User: How does this 73-residue minibinder sit on its target, a YcnI-like domain-containing protein from Pseudomonadota?

Target: MTLMKIASAALLAAAFGTAAQAHATLEQQEAATGSFYKGVMRIGHGCSGEATLKLRITIPEGVISVKPMPKAGWTLETVTGDYANSYDYYGKTLTSGVKEIIWTGELQDDFYDEFTFRAKLDGSLEPEKMLFFPTVQECASGENSWSEIPAAGQDPHDLAHPAPGLHLTAPAAHTH

Starting binder: MIPFEDMTQDERLSVLMSGFEEYIEENGLPEGMTAAEAAEELSKYVLEKYGIEMDEEESEDVTMIIQDWLAEQ

The two are predicted to dock like this:
């Protein structure tokens, strides 16, 4: 006997339409392999009504030369470490760098904000693949951990807490 | 050889940074020069020597690359 005939969730979703806005997401969700990328992490609410006190972004392999943007009223920290690979960075070999970015401050639950970094998407990254940036909001009593990675063929919409994703495209032509 | 104007963004940056190494070999790097100043010098150098014009996006990217280079020095 299944107790799963709870119509309340479907009715609430129809009434408020809020499910689509629950996740941390990147503003630009496509970028060319080999390009410099401006990552803008969008945060639209806290943790069950509590303010976000800390935002952590895990940097995936192949995203190098990471430079986070300082934010007024927030303390910015980075965690550095060895890369799994070495990368040719315009004639220099990089074997380590930023692996996690941490902003500490306060973003009230009913406000919106953005957390920005610049990085190089290394030219060895395979076009038409996804990169994921696991992102954690820490609040006073709990956290939102946006760190789930879809399995091959899985619809990311079915994940409760998907990691923000970036679709890699072919190397970009020069533009004026 | 692919003409510079037909290269991808990443290929163009690789050429420009080879030009920066060339500039350093010929002129040295003055103590205290910022990445932005070095990018300006590179822009003048490649224009004068090779007729290459850096666009605004390339100047920003070159500046970031040079910042990383200077941090290792």
């Amino acid at each position: 006997m299944t107790l799963m005939k709870i119509a309340s969730a479907a009715l609430l979703a129809a009434a408020f339409g809020t499910a689509a806005q629950a996740h941390a997401t990147l503003e630009q969700q496509e970028a060319a392999t080999g390009s410099f990328y401006k990552g803008v992490m969008r945060i639209g609410h806290g943790c069950s009504g509590e303010a976000t006190l800390k935002l952590r972004i895990t940097i995936p392999e192949g995203v190098i030369s990471v430079k986070p943007m300082p934010k007024a009223g927030w303390t910015l920290e980075t965690v550095t470490g060895d890369y799994a690979n070495s990368y040719d960075y315009y004639g220099k070999t990089l074997t380590s760098g930023v692996k996690e970015i941490i902003w500490t401050g306060e973003l009230q639950d009913d406000f919106y904000d953005e957390f920005t970094f610049r990085a190089k998407l290394d030219g060895s990254l395979e076009p038409e693949k996804m990169l994921f940036f696991p992102t954690v909001q820490e609040c006073a009593s709990g956290e939102n951990s946006w760190s789930e990675i879809p399995a091959a063929g899985q619809d990311p919409h079915d994940l409760a807490h998907p990691a923000p994703g970036l679709h890699l495209t072919a190397p970009a032509a020069h533009t004026h | 050889m692919i003409p510079f104007e037909d290269m991808t963004q990443d290929e163009r940056l690789s050429v420009l940074m080879s030009g920066f190494e060339e500039y350093i070999e010929e002129n040295g790097l003055p103590e205290g020069m910022t990445a932005a100043e070095a990018a300006e010098e590179l822009s003048k150098y490649v224009l004068e020597k090779y007729g290459i014009e850096m666009d605004e996006e390339e100047s920003e990217d070159v500046t970031m690359i040079i910042q990383d280079w200077l941090a290792e020095q």

Model: All structures and binding outcomes here are computed, not measured. On the binder's first helix, L13 and M17 rest against target Y90, with L13 also reaching target F36, while D10 pairs with target K120. On its third helix, D61, M64 and I65 gather around target F36, and D68 pairs with target K67. Binder T8, Q9, R12 and D55 hold the target's C-terminal tail, from P171 to H174.

User: The first trial is S14K, where the binder's first-helix serine only grazes target Y90. Would you tag it better, worse or a tie?

Model: Better, by prediction. K14 lies against target Y90, probably because its longer carbon chain can cover more of the ring. This variant becomes the incumbent, the best design so far and the base for further edits.

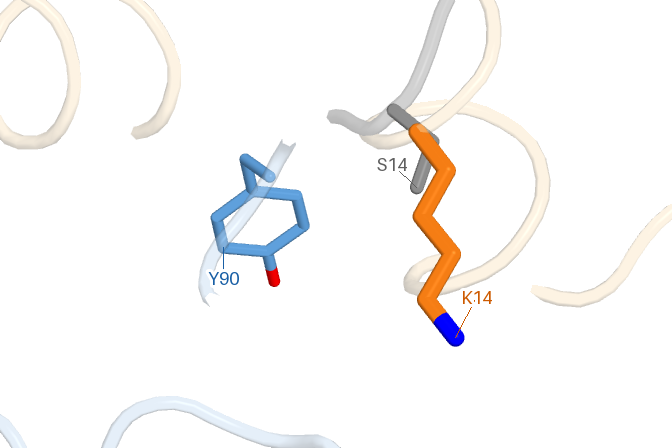
S14K beside target Y90, with the old side chain gray, the new one orange and the target blue. These views use one predicted model apiece and draw its polar contacts as dashes; the text counts only contacts that most of the models share.

User: How does D61R/M64A/I65L affect affinity? On the third helix, D61 touches target F36, M64 target R118, and I65 target F36, Y89 and Y90.

Model: Predicted affinity falls sharply, and the incumbent stays. No reliable pose emerges, so the new contacts are unknown. The fit against the target's aromatic rings may be disturbed, but no single edit can be blamed.

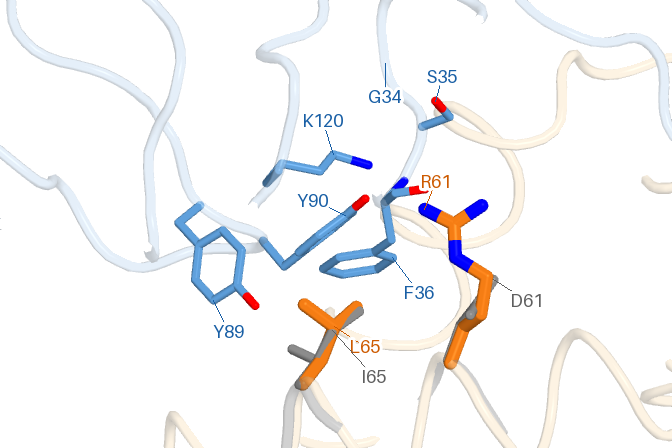
D61R and I65L overlaid on the earlier pose, near target F36, Y89 and Y90.

User: Briefly, how does D10E/K14R/I65V change binding? Binder D10 touches target G34 and bonds to Y90 and K120, while binder K14 and I65 both lean on that Y90.

Model: It is predicted to erode binding. E10 keeps both bonds but leaves target G34, V65 keeps its aromatic partners, and R14 adds a salt bridge and a hydrogen bond to target D88. A poorer fit at binder position 10 or 65 may outweigh those additions.

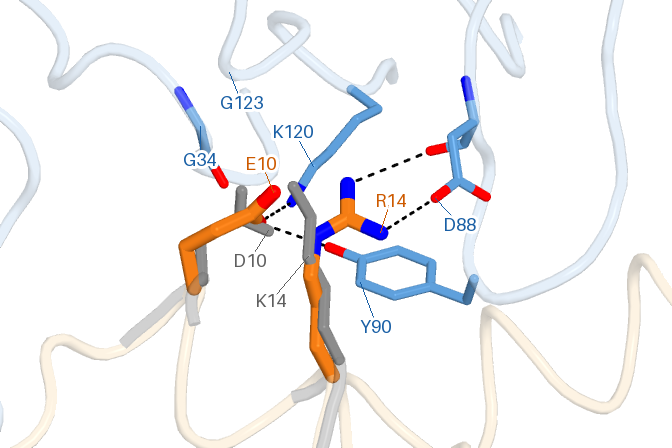
D10E and K14R with target G34, D88, Y90 and K120.

User: Is L13Y/M64Y/I65F a weaker or stronger partner? Binder L13 meets target Y90, M64 meets target R118, and I65 sits among the target's rings.

Model: Much weaker, the prediction suggests, with no dependable placement on the target. Three bulky aromatic side chains may overcrowd this face of the binder.

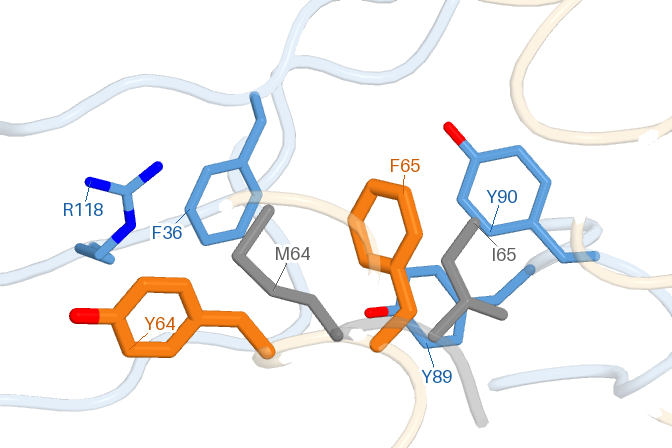
I65F and M64Y with target F36, Y89, Y90 and R118.

User: Better, worse or a tie for D10G/K14R/Q73I? Binder D10 bonds to target Y90 and K120, K14 covers target Y90, and the terminal Q73 brushes target K92.

Model: Far worse, as modelled. G10 loses both bonds, and binder Q9 loses its backbone hydrogen bond to target A172. R14 again pairs with target D88, and I73 remains peripheral. Removing the aspartate is the likeliest cause, though it is not isolated.

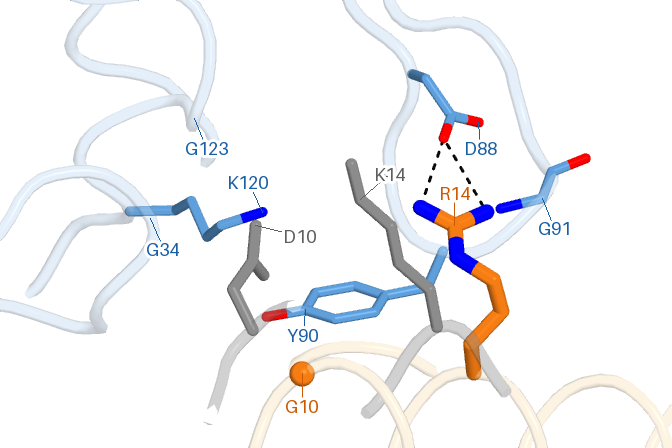
D10G and K14R with target G34, D88, Y90 and K120.

User: What does L13I/D61Q/I65V do to affinity? Binder L13 contacts target Y90, D61 target F36, and I65 both of those plus target Y89.

Model: Computed affinity decreases. All three keep their partners, but binder Q9 moves from target A172 to S35 and F36, and binder E60 pairs with target R118. The altered shapes may shift how the binder sits.

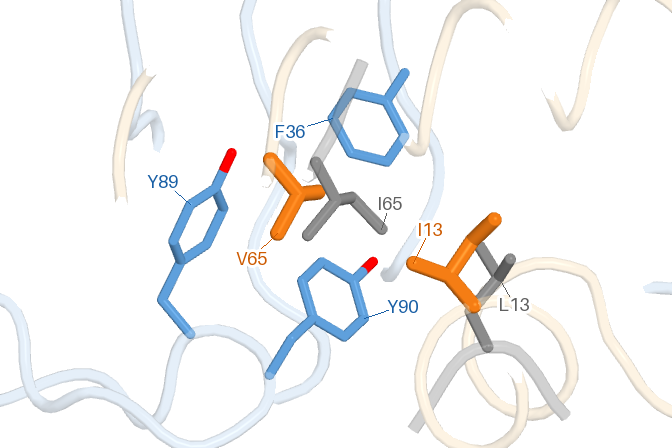
I65V and L13I with target F36, Y89 and Y90.

User: How does M17F/E58R/D68P alter binding? M17 rests on target Y90. On the third helix, E58 skims target H174, and D68 bonds to target S65, K67 and Y89.

Model: It severely erodes predicted binding, leaving no trustworthy pose. Proline cannot make the aspartate's bonds and tends to break helices, so it is a natural suspect, although the other edits may contribute.

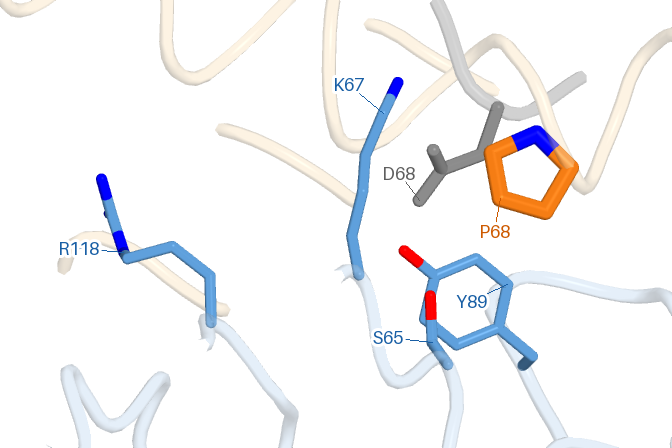
D68P with target S65, K67, Y89 and R118.

User: Is R12Q/E58L weaker or stronger? First-helix R12 hydrogen-bonds to target H174, which binder E58 hardly reaches.

Model: Weaker, it appears from the prediction. Both new side chains touch target H174 without hydrogen-bonding to it. The backbone bond from binder Q9 to target A172 gives way to one from binder M7 to target H174, perhaps a poorer way to hold the tail.

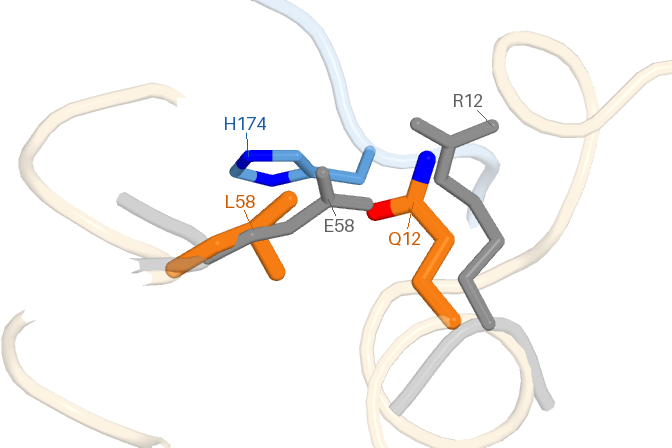
R12Q and E58L with target H174.

User: Which tag fits L13V/E21M: better, worse or tie? On the first helix, L13 lies against target Y90, and E21 grazes target Y90 and G91.

Model: Worse, by prediction. V13 still meets target Y90, M21 finds no lasting partner, and binder I65 loses target Y89. Valine's shorter reach and lower preference for helices could both matter.

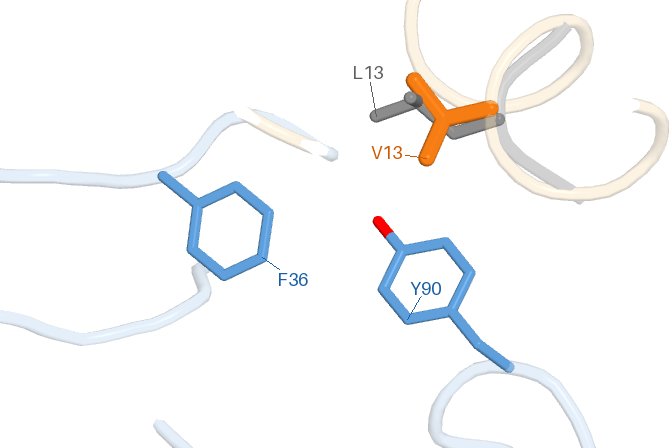
L13V with target F36 and Y90.

User: Evaluate the effect of T8I/R12A/L13F on affinity. Loop residue T8 touches target P171, R12 bonds to target H174, and L13 meets target Y90.

Model: Affinity is expected to drop. I8 keeps target P171 and F13 adds target F36, but A12 loses the hydrogen bond. Several contacts also appear elsewhere, so the contacts do not readily explain the decline.

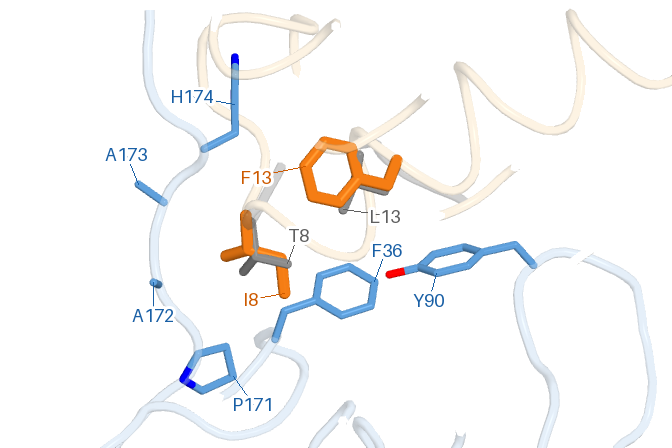
T8I and L13F with target F36, Y90, P171 and H174.

User: What does M17E alone do to binding? This first-helix methionine lies against target Y90.

Model: It greatly erodes modelled binding. E17 still touches that ring, while binder I65 loses target Y89 and binder L13 and E72 gain contacts. Most likely, a carboxylate is costly to strip of water in a spot that suits a nonpolar side chain.

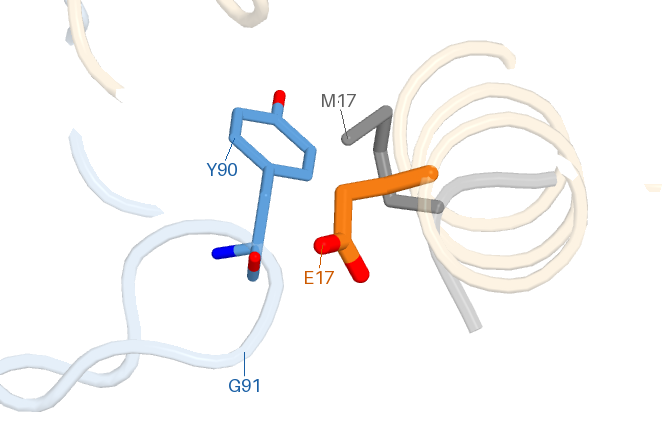
M17E with target Y90 and G91.

User: Does T8W/D68L make a weaker or stronger partner? Binder T8 rests on target P171, and D68 bonds to target S65, K67 and Y89.

Model: A far weaker one, as predicted. W8 spreads over target P171, A172 and A173, and L68 touches target S65, Y89 and L94. The aspartate's salt bridge and hydrogen bonds are gone, and nonpolar contact probably cannot replace them.

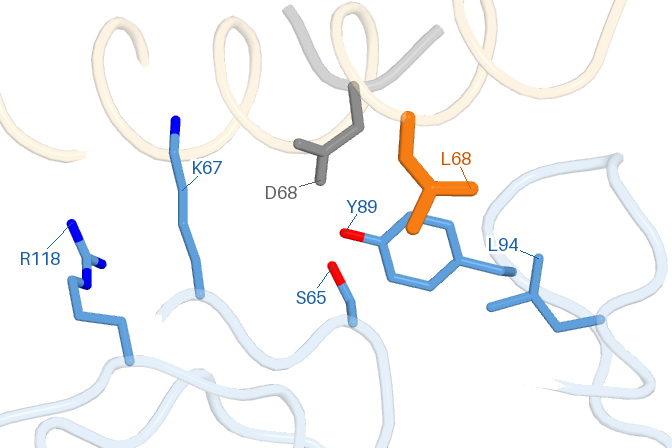
D68L with target S65, K67, Y89 and L94.

User: Is M17V/D61F/Q73W better, worse or a tie? Binder M17 contacts target Y90, D61 contacts target F36, and Q73 just reaches target K92.

Model: Worse, as computed. The new residues keep those partners, but binder Q9 releases target A172 and binder M64 leaves target R118. These indirect losses may account for it. The incumbent still carries only S14K.

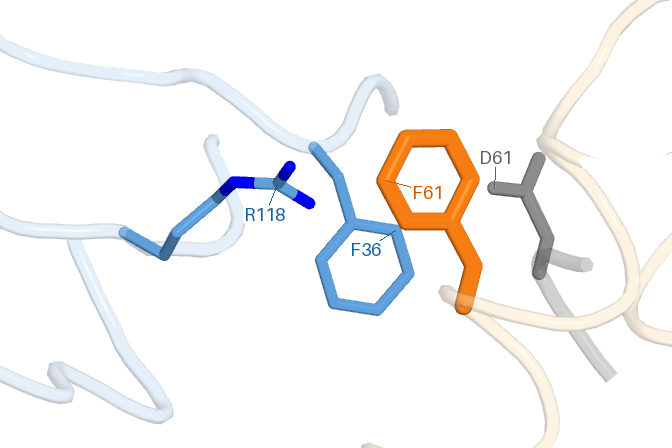
D61F with target F36 and R118.

User: How does affinity respond to T8V/R12Q/D61K? Binder T8 touches target P171, R12 bonds to target H174, and D61 sits against target F36.

Model: Predicted affinity increases, making this the incumbent. V8 stays on target P171, Q12 only brushes the tail, and K61 has no stable contact. Binder Q9 and E57 now engage target H174, and binder D55 reaches target H176. Valine may suit the nonpolar proline, and the tail may settle more favorably, but the edits' contributions cannot be separated.

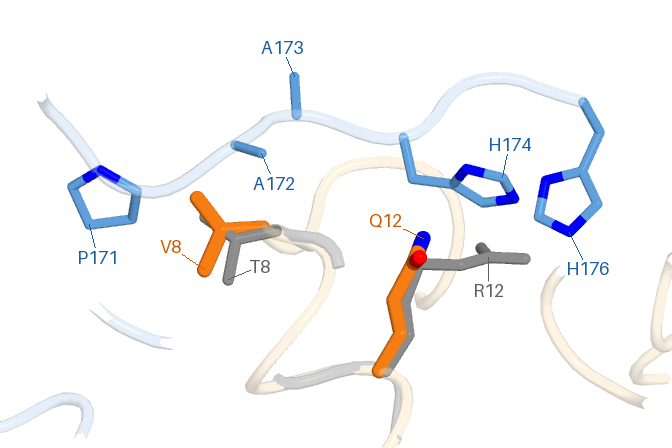
T8V and R12Q with target P171, A172, H174 and H176.

User: How does Q9L/E21H change binding? First-helix Q9 bonds to target H174 and, backbone to backbone, to target A172. Binder E21 skims target Y90 and G91.

Model: It boosts predicted binding, and both edits join the incumbent. L9 keeps the backbone bond and lies against target H174, while H21 hydrogen-bonds to the backbone of target Y90. Binder E58 also bonds to target H174, and binder K61 meets target F36. Either the leucine's fit or the histidine's new bond could drive the gain.

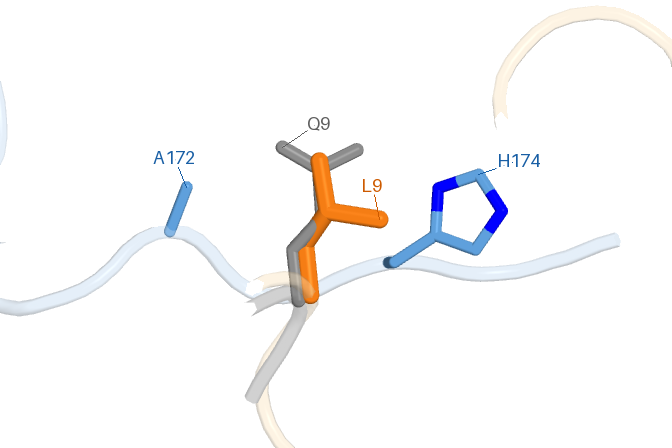
Q9L with target A172 and H174.

User: Is I24L a weaker or stronger partner? This first-helix isoleucine has no persistent contact with the target.

Model: Much weaker, it appears, with no convincing predicted pose. Interface contacts do not explain this. Isoleucine's shape may help hold the binder's helices in position.

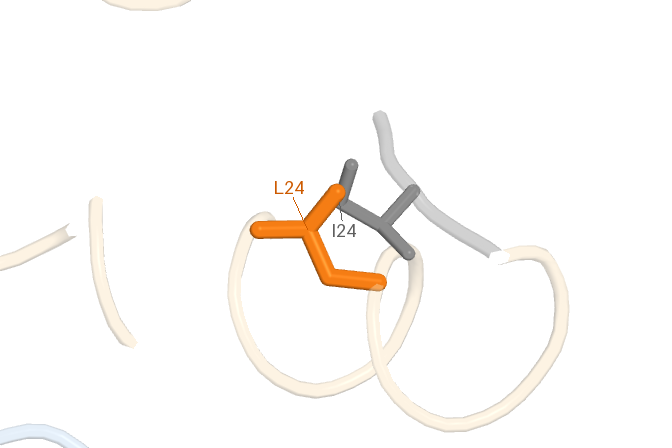
I24L overlaid on the earlier pose, with no target residue near enough to draw.

User: How would you tag F4T/K14W/D68E: better, worse or tie? Loop residue F4 touches target H176, K14 covers target Y90, and D68 now bonds to target K67, R118 and Y89.

Model: Far worse, by prediction, and the pose is too uncertain to read. Glutamate keeps the charge but may be too long for the site. The bulky tryptophan or the lost phenylalanine could also be responsible.

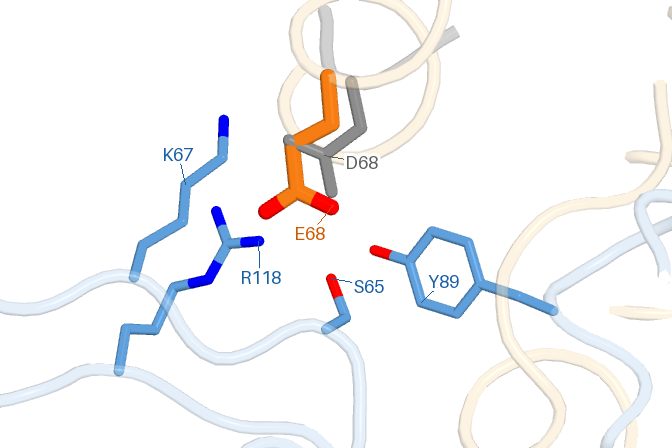
D68E overlaid on the earlier pose, near target S65, K67, Y89 and R118.

User: What is the effect of V8G/D55E/E72L on affinity? In the binder's loops, V8 touches target P171 and A172, and D55 engages target H174 and H176. Third-helix E72 pairs with target K92.

Model: Computed affinity decreases steeply. G8 and E55 scarcely reach the tail, and L72 touches target K92 without a salt bridge. Binder L9 loses target A172 and H174, and binder E58 loses its bond to that histidine. A loosened tail plausibly explains much of the drop.

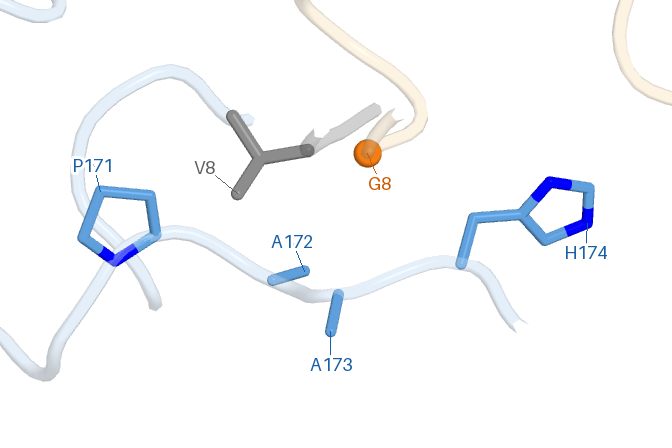
V8G with target P171, A172, A173 and H174.

User: Which design is best overall, and what does this target want from a binder?

Model: The incumbent carrying T8V/Q9L/R12Q/S14K/E21H/D61K is best, and is predicted to bind far better than the start.

Final binder: MIPFEDMVLDEQLKVLMSGFHEYIEENGLPEGMTAAEAAEELSKYVLEKYGIEMDEEESEKVTMIIQDWLAEQ

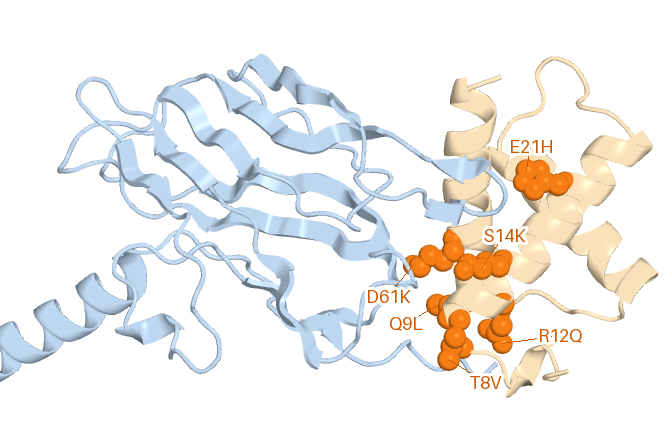
The final complex, with the target pale blue, the binder pale orange and the side chains changed from the start as orange spheres.

The predictions favor surrounding target Y90 with flexible, carbon-rich side chains: binder L13, K14 and M17, with I65 bridging to target F36 beside M64. Single edits give the clearest evidence, preferring lysine to serine at 14 and methionine to glutamate at 17. Binder H21 adds a hydrogen bond at this patch's edge.

They also favor two short acidic anchors, binder D10 against target Y90 and K120, and binder D68 against target K67, R118 and Y89. Along the target's tail, the preferred arrangement has nonpolar binder V8 and L9, a backbone bond to target A172, and acidic binder D55, E57 and E58 around target H174 and H176. Binder positions 12 and 61 can accept a change of charge.

The predictions argue against glutamate at binder position 17 and against assuming that a mild edit away from the interface, such as I24L, is harmless. More tentatively, because those edits came in groups, they discourage glycine at 8, crowding the central patch with aromatic rings, and replacing binder D10, L13, I65 or D68.